# Designing a minibinder for a DUF7793 domain-containing protein

A phenylalanine juts from a helix of the target, a DUF7793 domain-containing protein, amid a hydrophobic patch bordered by lysines. The starting design, a 63-residue minibinder, meets this site with three helices and their connecting loops.

Target sequence: MNKSINNISLDHAEISLREDGIVEINTKSSSELGIEQCMENQKAYAQLLEAKRYPMIHIVGKYVTIDKKARKYAASEEALRFSVAEAYVITSLAHKILAKFYLKVDKPSVPTKFFSTKVAAENWLKEFL

Starting binder: MNEEILKLLRAFYKAYKEIGDPFEAAQAFASYLWDTGLDDEIDIDDEEFDEELDEVIEELENE

Here is the predicted structure of the unmutated complex.
Amino acid sequence: MNKSINNISLDHAEISLREDGIVEINTKSSSELGIEQCMENQKAYAQLLEAKRYPMIHIVGKYVTIDKKARKYAASEEALRFSVAEAYVITSLAHKILAKFYLKVDKPSVPTKFFSTKVAAENWLKEFL
Amino acid sequence: MNEEILKLLRAFYKAYKEIGDPFEAAQAFASYLWDTGLDDEIDIDDEEFDEELDEVIEELENE
Repeated sequence: MNKSINNISLDHAEISLREDGIVEINTKSSSELGIEQCMENQKAYAQLLEAKRYPMIHIVGKYVTIDKKARKYAASEEALRFSVAEAYVITSLAHKILAKFYLKVDKPSVPTKFFSTKVAAENWLKEFL
Repeated sequence: MNEEILKLLRAFYKAYKEIGDPFEAAQAFASYLWDTGLDDEIDIDDEEFDEELDEVIEELENE
């Protein structure tokens, strides 16, 4: 049975379930992510997804930031309950530095990797389909 | 430019390590890179810079 909804538009992101089974999160440039945005993402996942785990690809817009509570929640088992693996596509040095510290500090509960291109991220995520 | 950026990262990290979360230090540095335009000066795919960055981060975390 297929769901009739495959895309949800939020103020900070576009979230979709792709035909290939990858969940795509396009986080809009200049978004400042807090707990409210994390909860909106969770609500979107609940609407889009079945009770199983999906590979997830995040396309990170420029100047996106995240506060401490949101960051710790995003790495938690609860926040990652729909995820089998997290790929982040980042295009700037600033976000590469943030990514490296995120992996060391928050240690997300599922396989998580950062990439400079969408293609590289998709190739890695195929291993989890 | 690479060496200058890594020197600044060390300075931001040291300033924030005594009072908080290393990621918050990284985010303050990210804001500096955005405000100054330095974020656009480094090829994100530069493997030599990426290795140097990893070494600096590892060094800072281990003291």

All structures and outcomes here are computed predictions, untested by experiment.

That phenylalanine is the target's F101. Below, residues numbered 62 or higher belong to the target, and the rest to the binder. Each variant is built on and compared with the baseline, the best design so far. Its swaps carry forward only if it becomes the new baseline.

## Along the target helix, from L93 to K104

Weaker or stronger: the binder with F49→W?

Result: Weaker, as predicted. Tryptophan keeps phenylalanine's contact with target L93 and reaches K96, but binder I44 loses its backbone hydrogen bond to K96. The larger ring may crowd the neighboring loop.

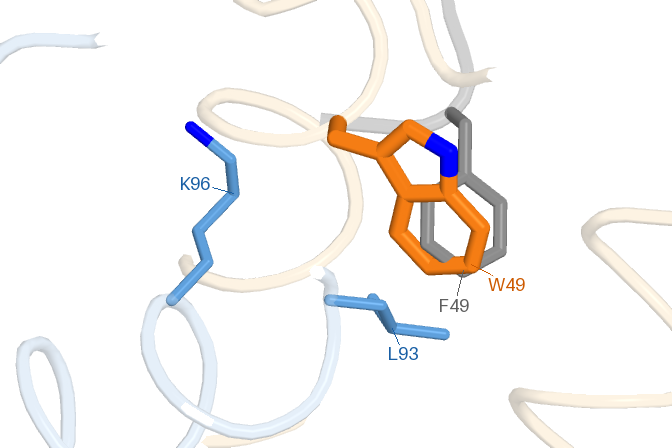
F49→W beside target L93 and K96, with the old side chain gray, the new one orange and target residues blue. Each close-up shows one of several predicted models, with close polar atoms joined by dashes; the discussion ignores those that don't recur across predictions.

Do N2→K and F23→Y give the target a stronger partner?

Result: Yes, a stronger predicted partner, and the new baseline. Position 2 makes no lasting contact either way. Tyrosine meets the same target residues as phenylalanine (I66, R71, L98, F101 and Y102), while binder Q27 loses a hydrogen bond to the I66 backbone. These contacts do not explain the gain, and neither swap can be credited alone.

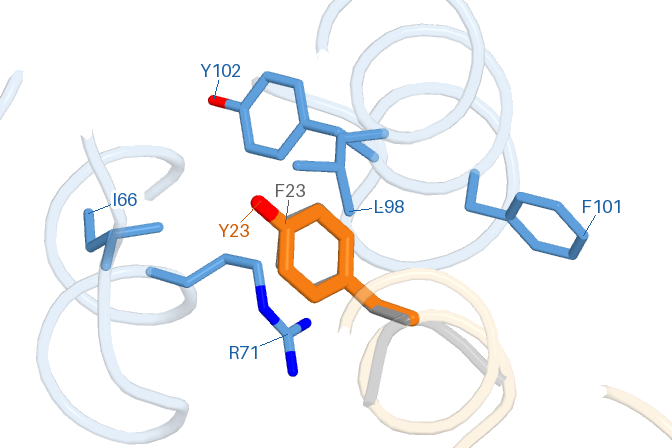
F23→Y among target I66, R71, L98, F101 and Y102.

Is binding preserved in the E61→L variant?

Result: Preserved and improved in the model, so L61 joins the baseline. Glutamate only grazes target F101 and K104, whereas leucine rests against both. A nonpolar side chain probably better suits the aromatic ring and the lysine's hydrocarbon stem.

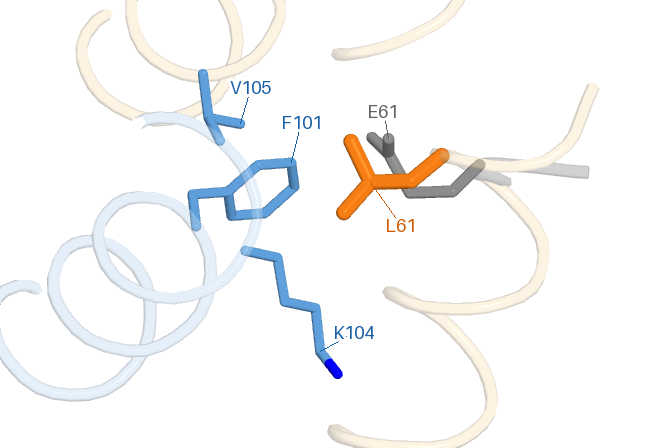
E61→L near target F101, K104 and V105.

Compared with the baseline, do F49→Q, D50→E and D54→W improve binding?

Result: No, predicted binding declines. Position 49 loses target L93, while E50 keeps the salt bridges to K96 and K100. W54 trades a salt bridge with K100 for packing against K100, L103 and K104, and the binder's loop loses several contacts. The added packing apparently cannot offset these losses.

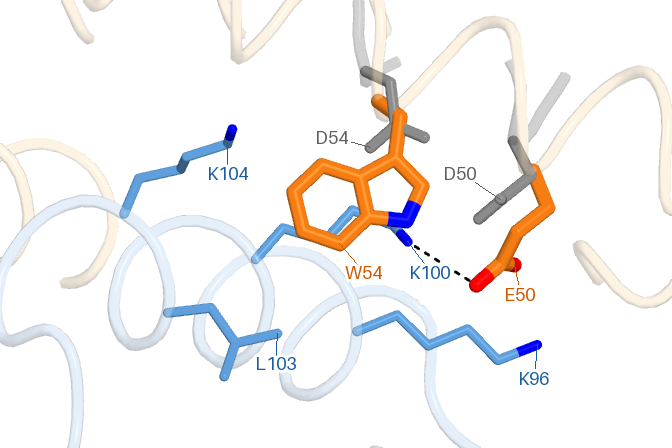
D50→E and D54→W with target K96, K100, L103 and K104.

## Around F101 and R71

Weaker or stronger: the binder with Y13→N, A26→D and Q27→V?

Result: Far weaker, by prediction. Position 13 loses target F101, as does binder P22, and position 27 loses T65. D26 gains a salt bridge with R71 but places a charge against L98 and F101. Burying that charge and removing an aromatic partner could both be costly.

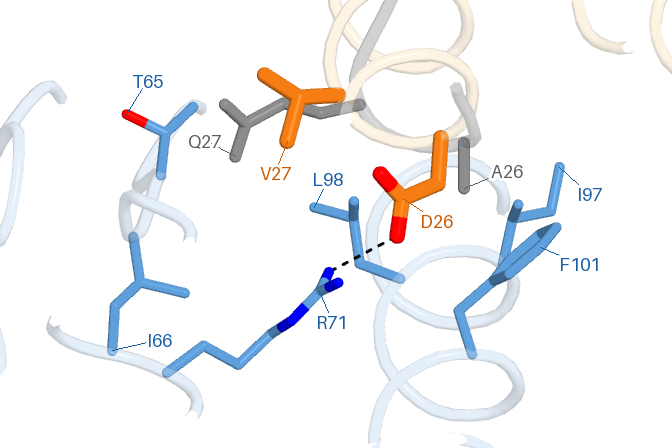
A26→D and Q27→V near target T65, R71, L98 and F101.

Does Y23→L give the target a stronger partner?

Result: No, a weaker one is predicted. Leucine keeps target R71 and F101 and gains V105, but gives up I66, L98 and Y102. It seems unable to span the pocket as an aromatic ring does.

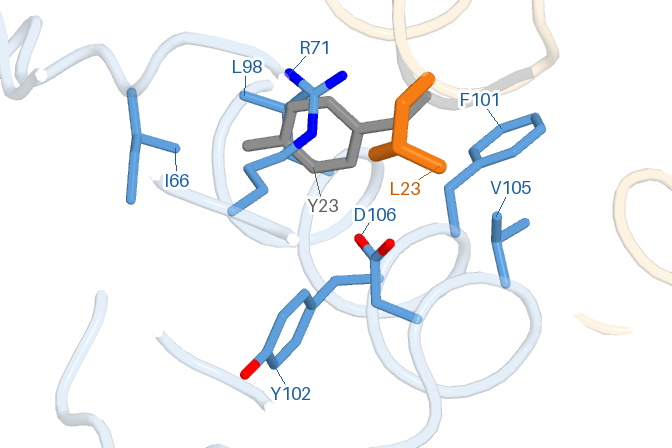
Y23→L among target I66, R71, L98, F101, Y102 and V105.

Is binding preserved with L9→M and E24→L?

Result: No, modelled binding is reduced. Position 9 shifts from skimming target F101 to lying against I97, while position 24 loses K68. Removing an acid near that lysine may matter, but the swaps' effects cannot be separated.

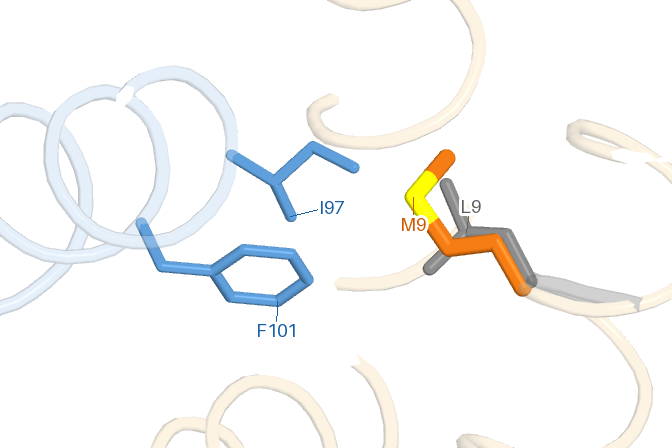
L9→M near target I97 and F101.

## The lysine border and S116

Does L53→Y improve on the baseline's binding?

Result: No, computed binding declines. Leucine nestles among target K96, I97 and K100, whereas tyrosine touches L93 instead, suggesting that the ring does not fit there. New polar contacts from binder D40 and D46 evidently do not compensate.

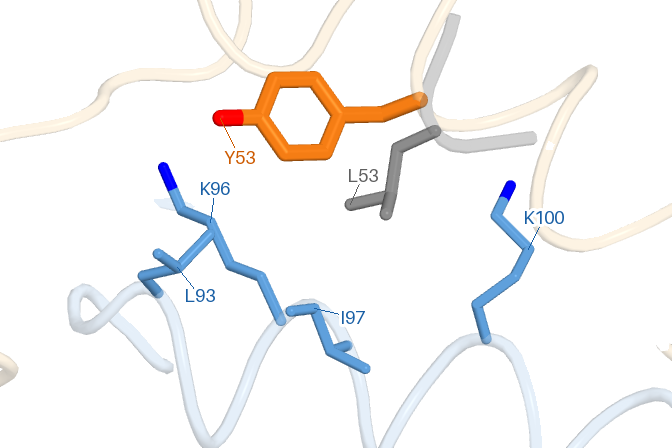
L53→Y with target L93, K96, I97 and K100.

Weaker or stronger: the binder with D45→E?

Result: Neither, in the prediction, so D45 stays. The longer loop side chain still touches target S116 but loses the hydrogen bond, which therefore looks dispensable.

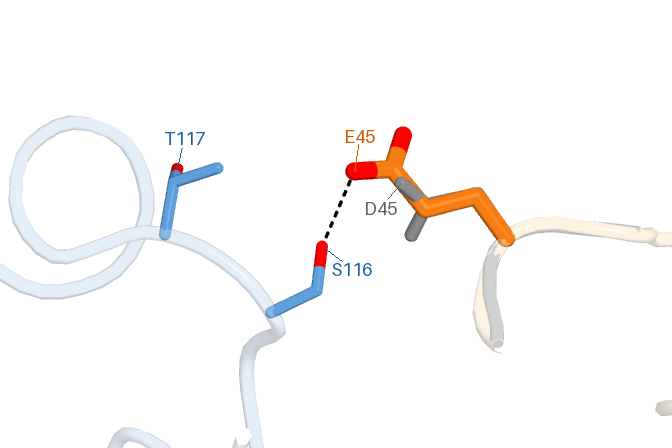
D45→E beside target S116 and T117.

Does E58→A make the binder a stronger partner?

Result: No, a roughly equivalent one is expected, and E58 stays. Alanine removes a salt bridge from the third helix to target K104. Such pairs often add little where water competes for both charges.

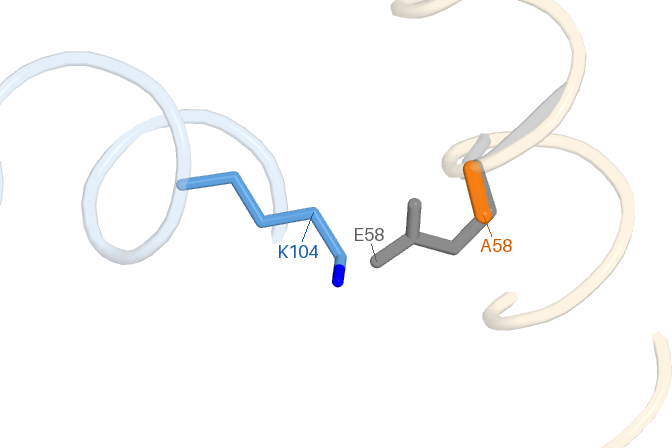
E58→A beside target K104.

## The hydrophobic patch and the binder's long loop

Is binding preserved in the A26→P variant?

Result: Yes, essentially preserved in the model, leaving the baseline unchanged. Proline contacts target F101 as alanine does. Binder P22 loses F101 and V105, while Y23 picks up V105. Proline may be tolerated because it is compact and sits early in the second helix.

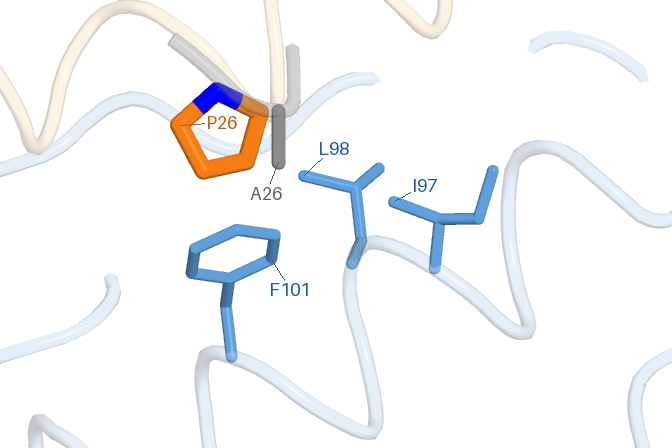
A26→P near target I97, L98 and F101.

Against the baseline, is binding improved by Y13→W and I42→Y?

Result: No, it is predicted to decline. Position 13 still meets target F101, and position 42 still meets L93. Extra bulk gains no new partners, but the contacts leave the decline unexplained.

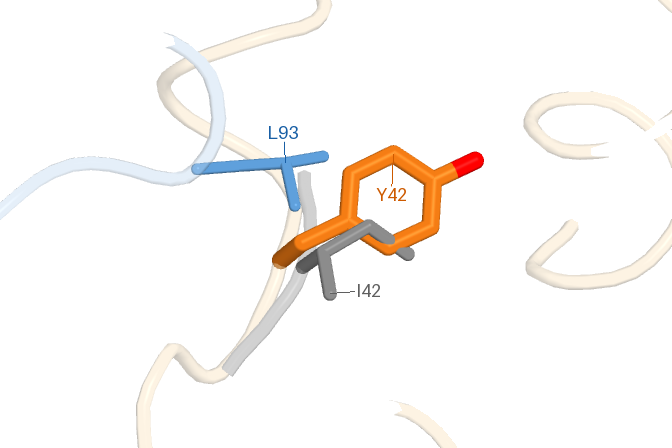
I42→Y beside target L93.

Weaker or stronger: the binder with A26→M and D39→Y?

Result: Far weaker, as computed. M26 retains target F101. Aspartate 39 hydrogen-bonds to target S92 and the backbone of L93 and A94, whereas tyrosine merely brushes L93. Aspartate suits the free backbone NH groups at the start of a helix, so losing this cap is a plausible cause, though methionine's bulk may contribute.

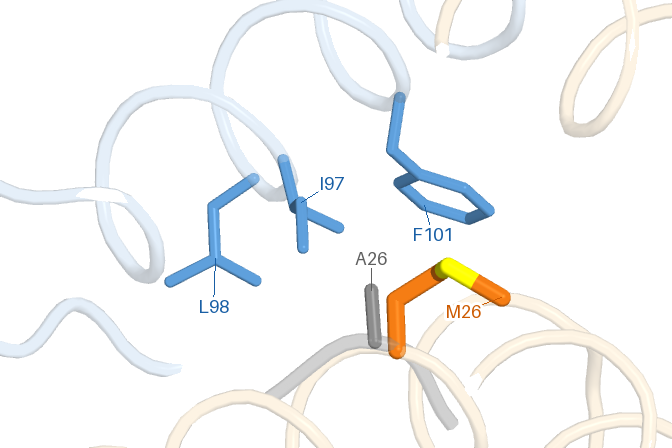
A26→M near target I97, L98 and F101.

Do E3→K, K14→E and E41→S give the target a stronger partner?

Result: Yes, a stronger one is predicted, and all three swaps enter the baseline. Positions 3 and 14, in the first helix, make no consistent target contact before or after. Loop position 41 gains a faint touch on L93, and binder Q27 gains L98. These small changes do not clearly explain the improvement.

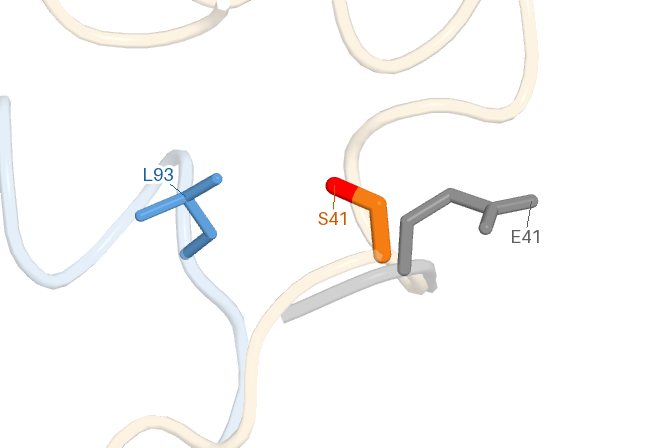
E41→S near target L93.

Is binding preserved with F29→Y, D50→K and L53→A?

Result: No, predicted binding is greatly reduced. Y29 keeps target I97, but K50 forfeits the salt bridges to K96 and K100, and A53 no longer reaches K96, I97 or K100. Charge repulsion and lost packing are both likely contributors.

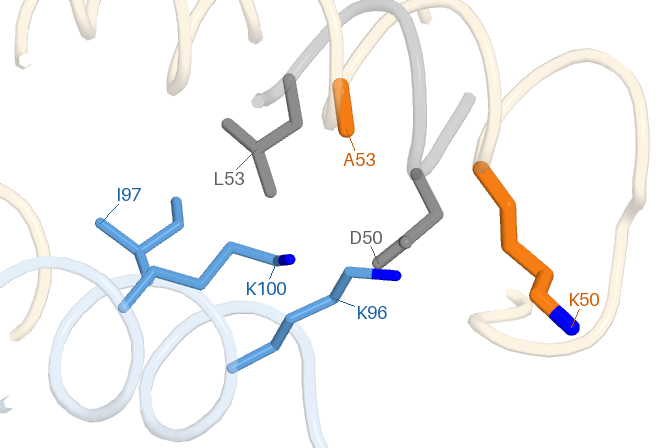
L53→A and D50→K with target K96, I97 and K100.

Does the I42→S variant bind better than the baseline?

Result: No, modelled binding declines. Isoleucine lies against target L93, while serine makes no lasting contact. The loop probably needs a nonpolar side chain here to help cover that leucine.

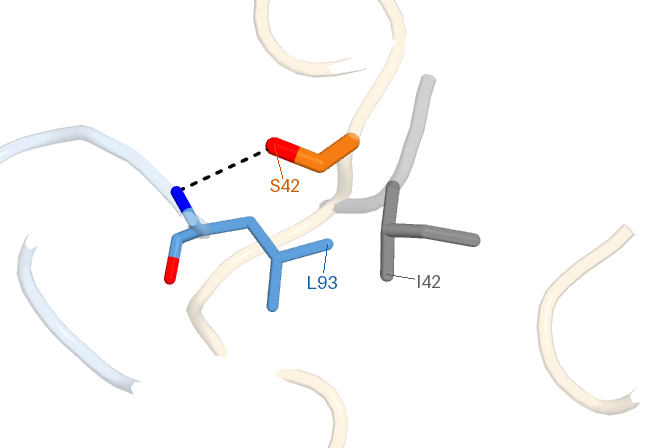
I42→S beside target L93.

## K68 and the pocket beside R71

Weaker or stronger: the binder with E24→Y?

Result: Neither, by prediction, so E24 stays. Tyrosine loses glutamate's contact with target K68, and binder D21 loses a salt bridge to K72. These peripheral contacts appear to matter little.

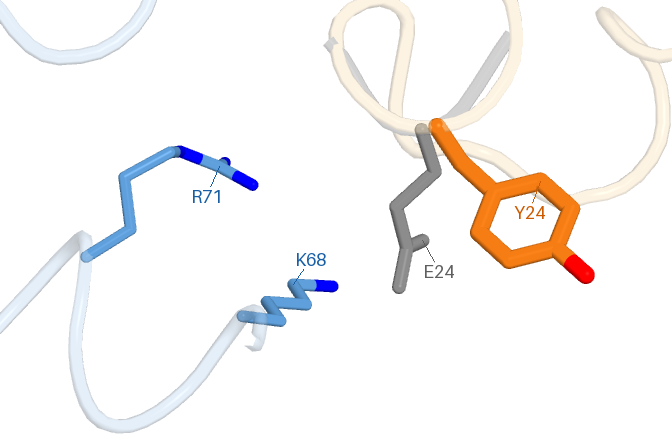
E24→Y near target K68 and R71.

Does Y23→M give the target a stronger partner?

Result: No, a weaker one in the model. Methionine keeps target R71, F101 and Y102 and adds V105. Like leucine, it loses I66 and L98, again suggesting that the pocket prefers a ring.

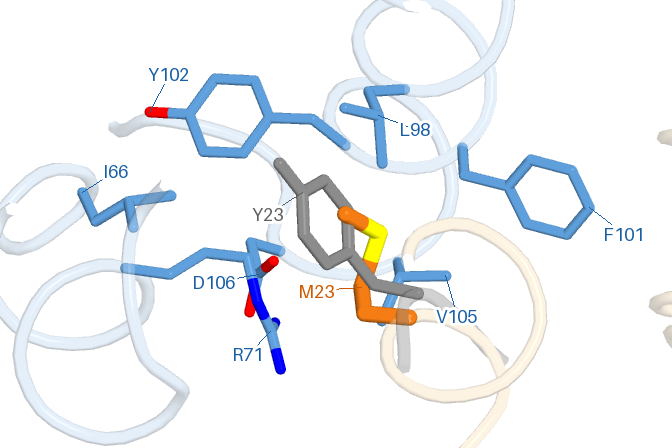
Y23→M among target I66, R71, L98, F101, Y102 and V105.

## The whole interface

The best design carries N2→K, E3→K, K14→E, F23→Y, E41→S and E61→L, and is predicted to bind far better than the start.

Final binder: MKKEILKLLRAFYEAYKEIGDPYEAAQAFASYLWDTGLDDSIDIDDEEFDEELDEVIEELLNE

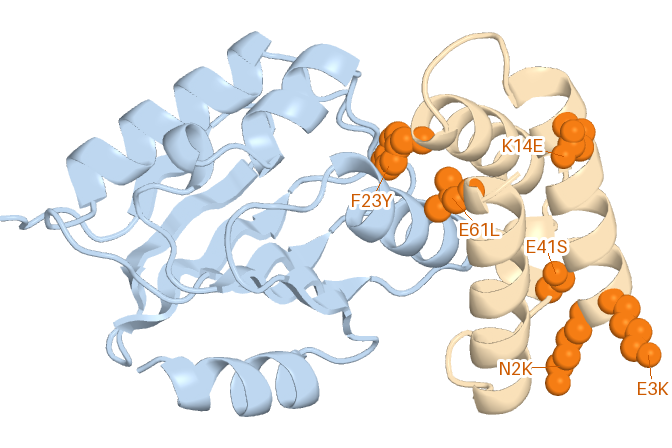
The final complex, with the target pale blue, the binder pale orange and side chains that differ from the start as orange spheres.

The predictions favor closely fitted nonpolar cover along the target helix. An aromatic ring at binder position 23 spans the pocket from I66 to Y102, and leucine at 61, the only swap to improve a design on its own, covers F101 and K104. Leucine at 53 meets I97, while isoleucine at 42 and phenylalanine at 49 cover L93.

Combined swaps suggest, less firmly, keeping tyrosine at 13, a compact uncharged residue at 26, the capping aspartate at 39, and acids at 50 and 54 facing the target's lysines. Peripheral positions 24, 45 and 58 appear more forgiving.

The predictions argue against extra bulk at 49 or 53, a small polar residue at 42, a nonaromatic residue at 23 and, more tentatively, positive charge opposite target K96 and K100.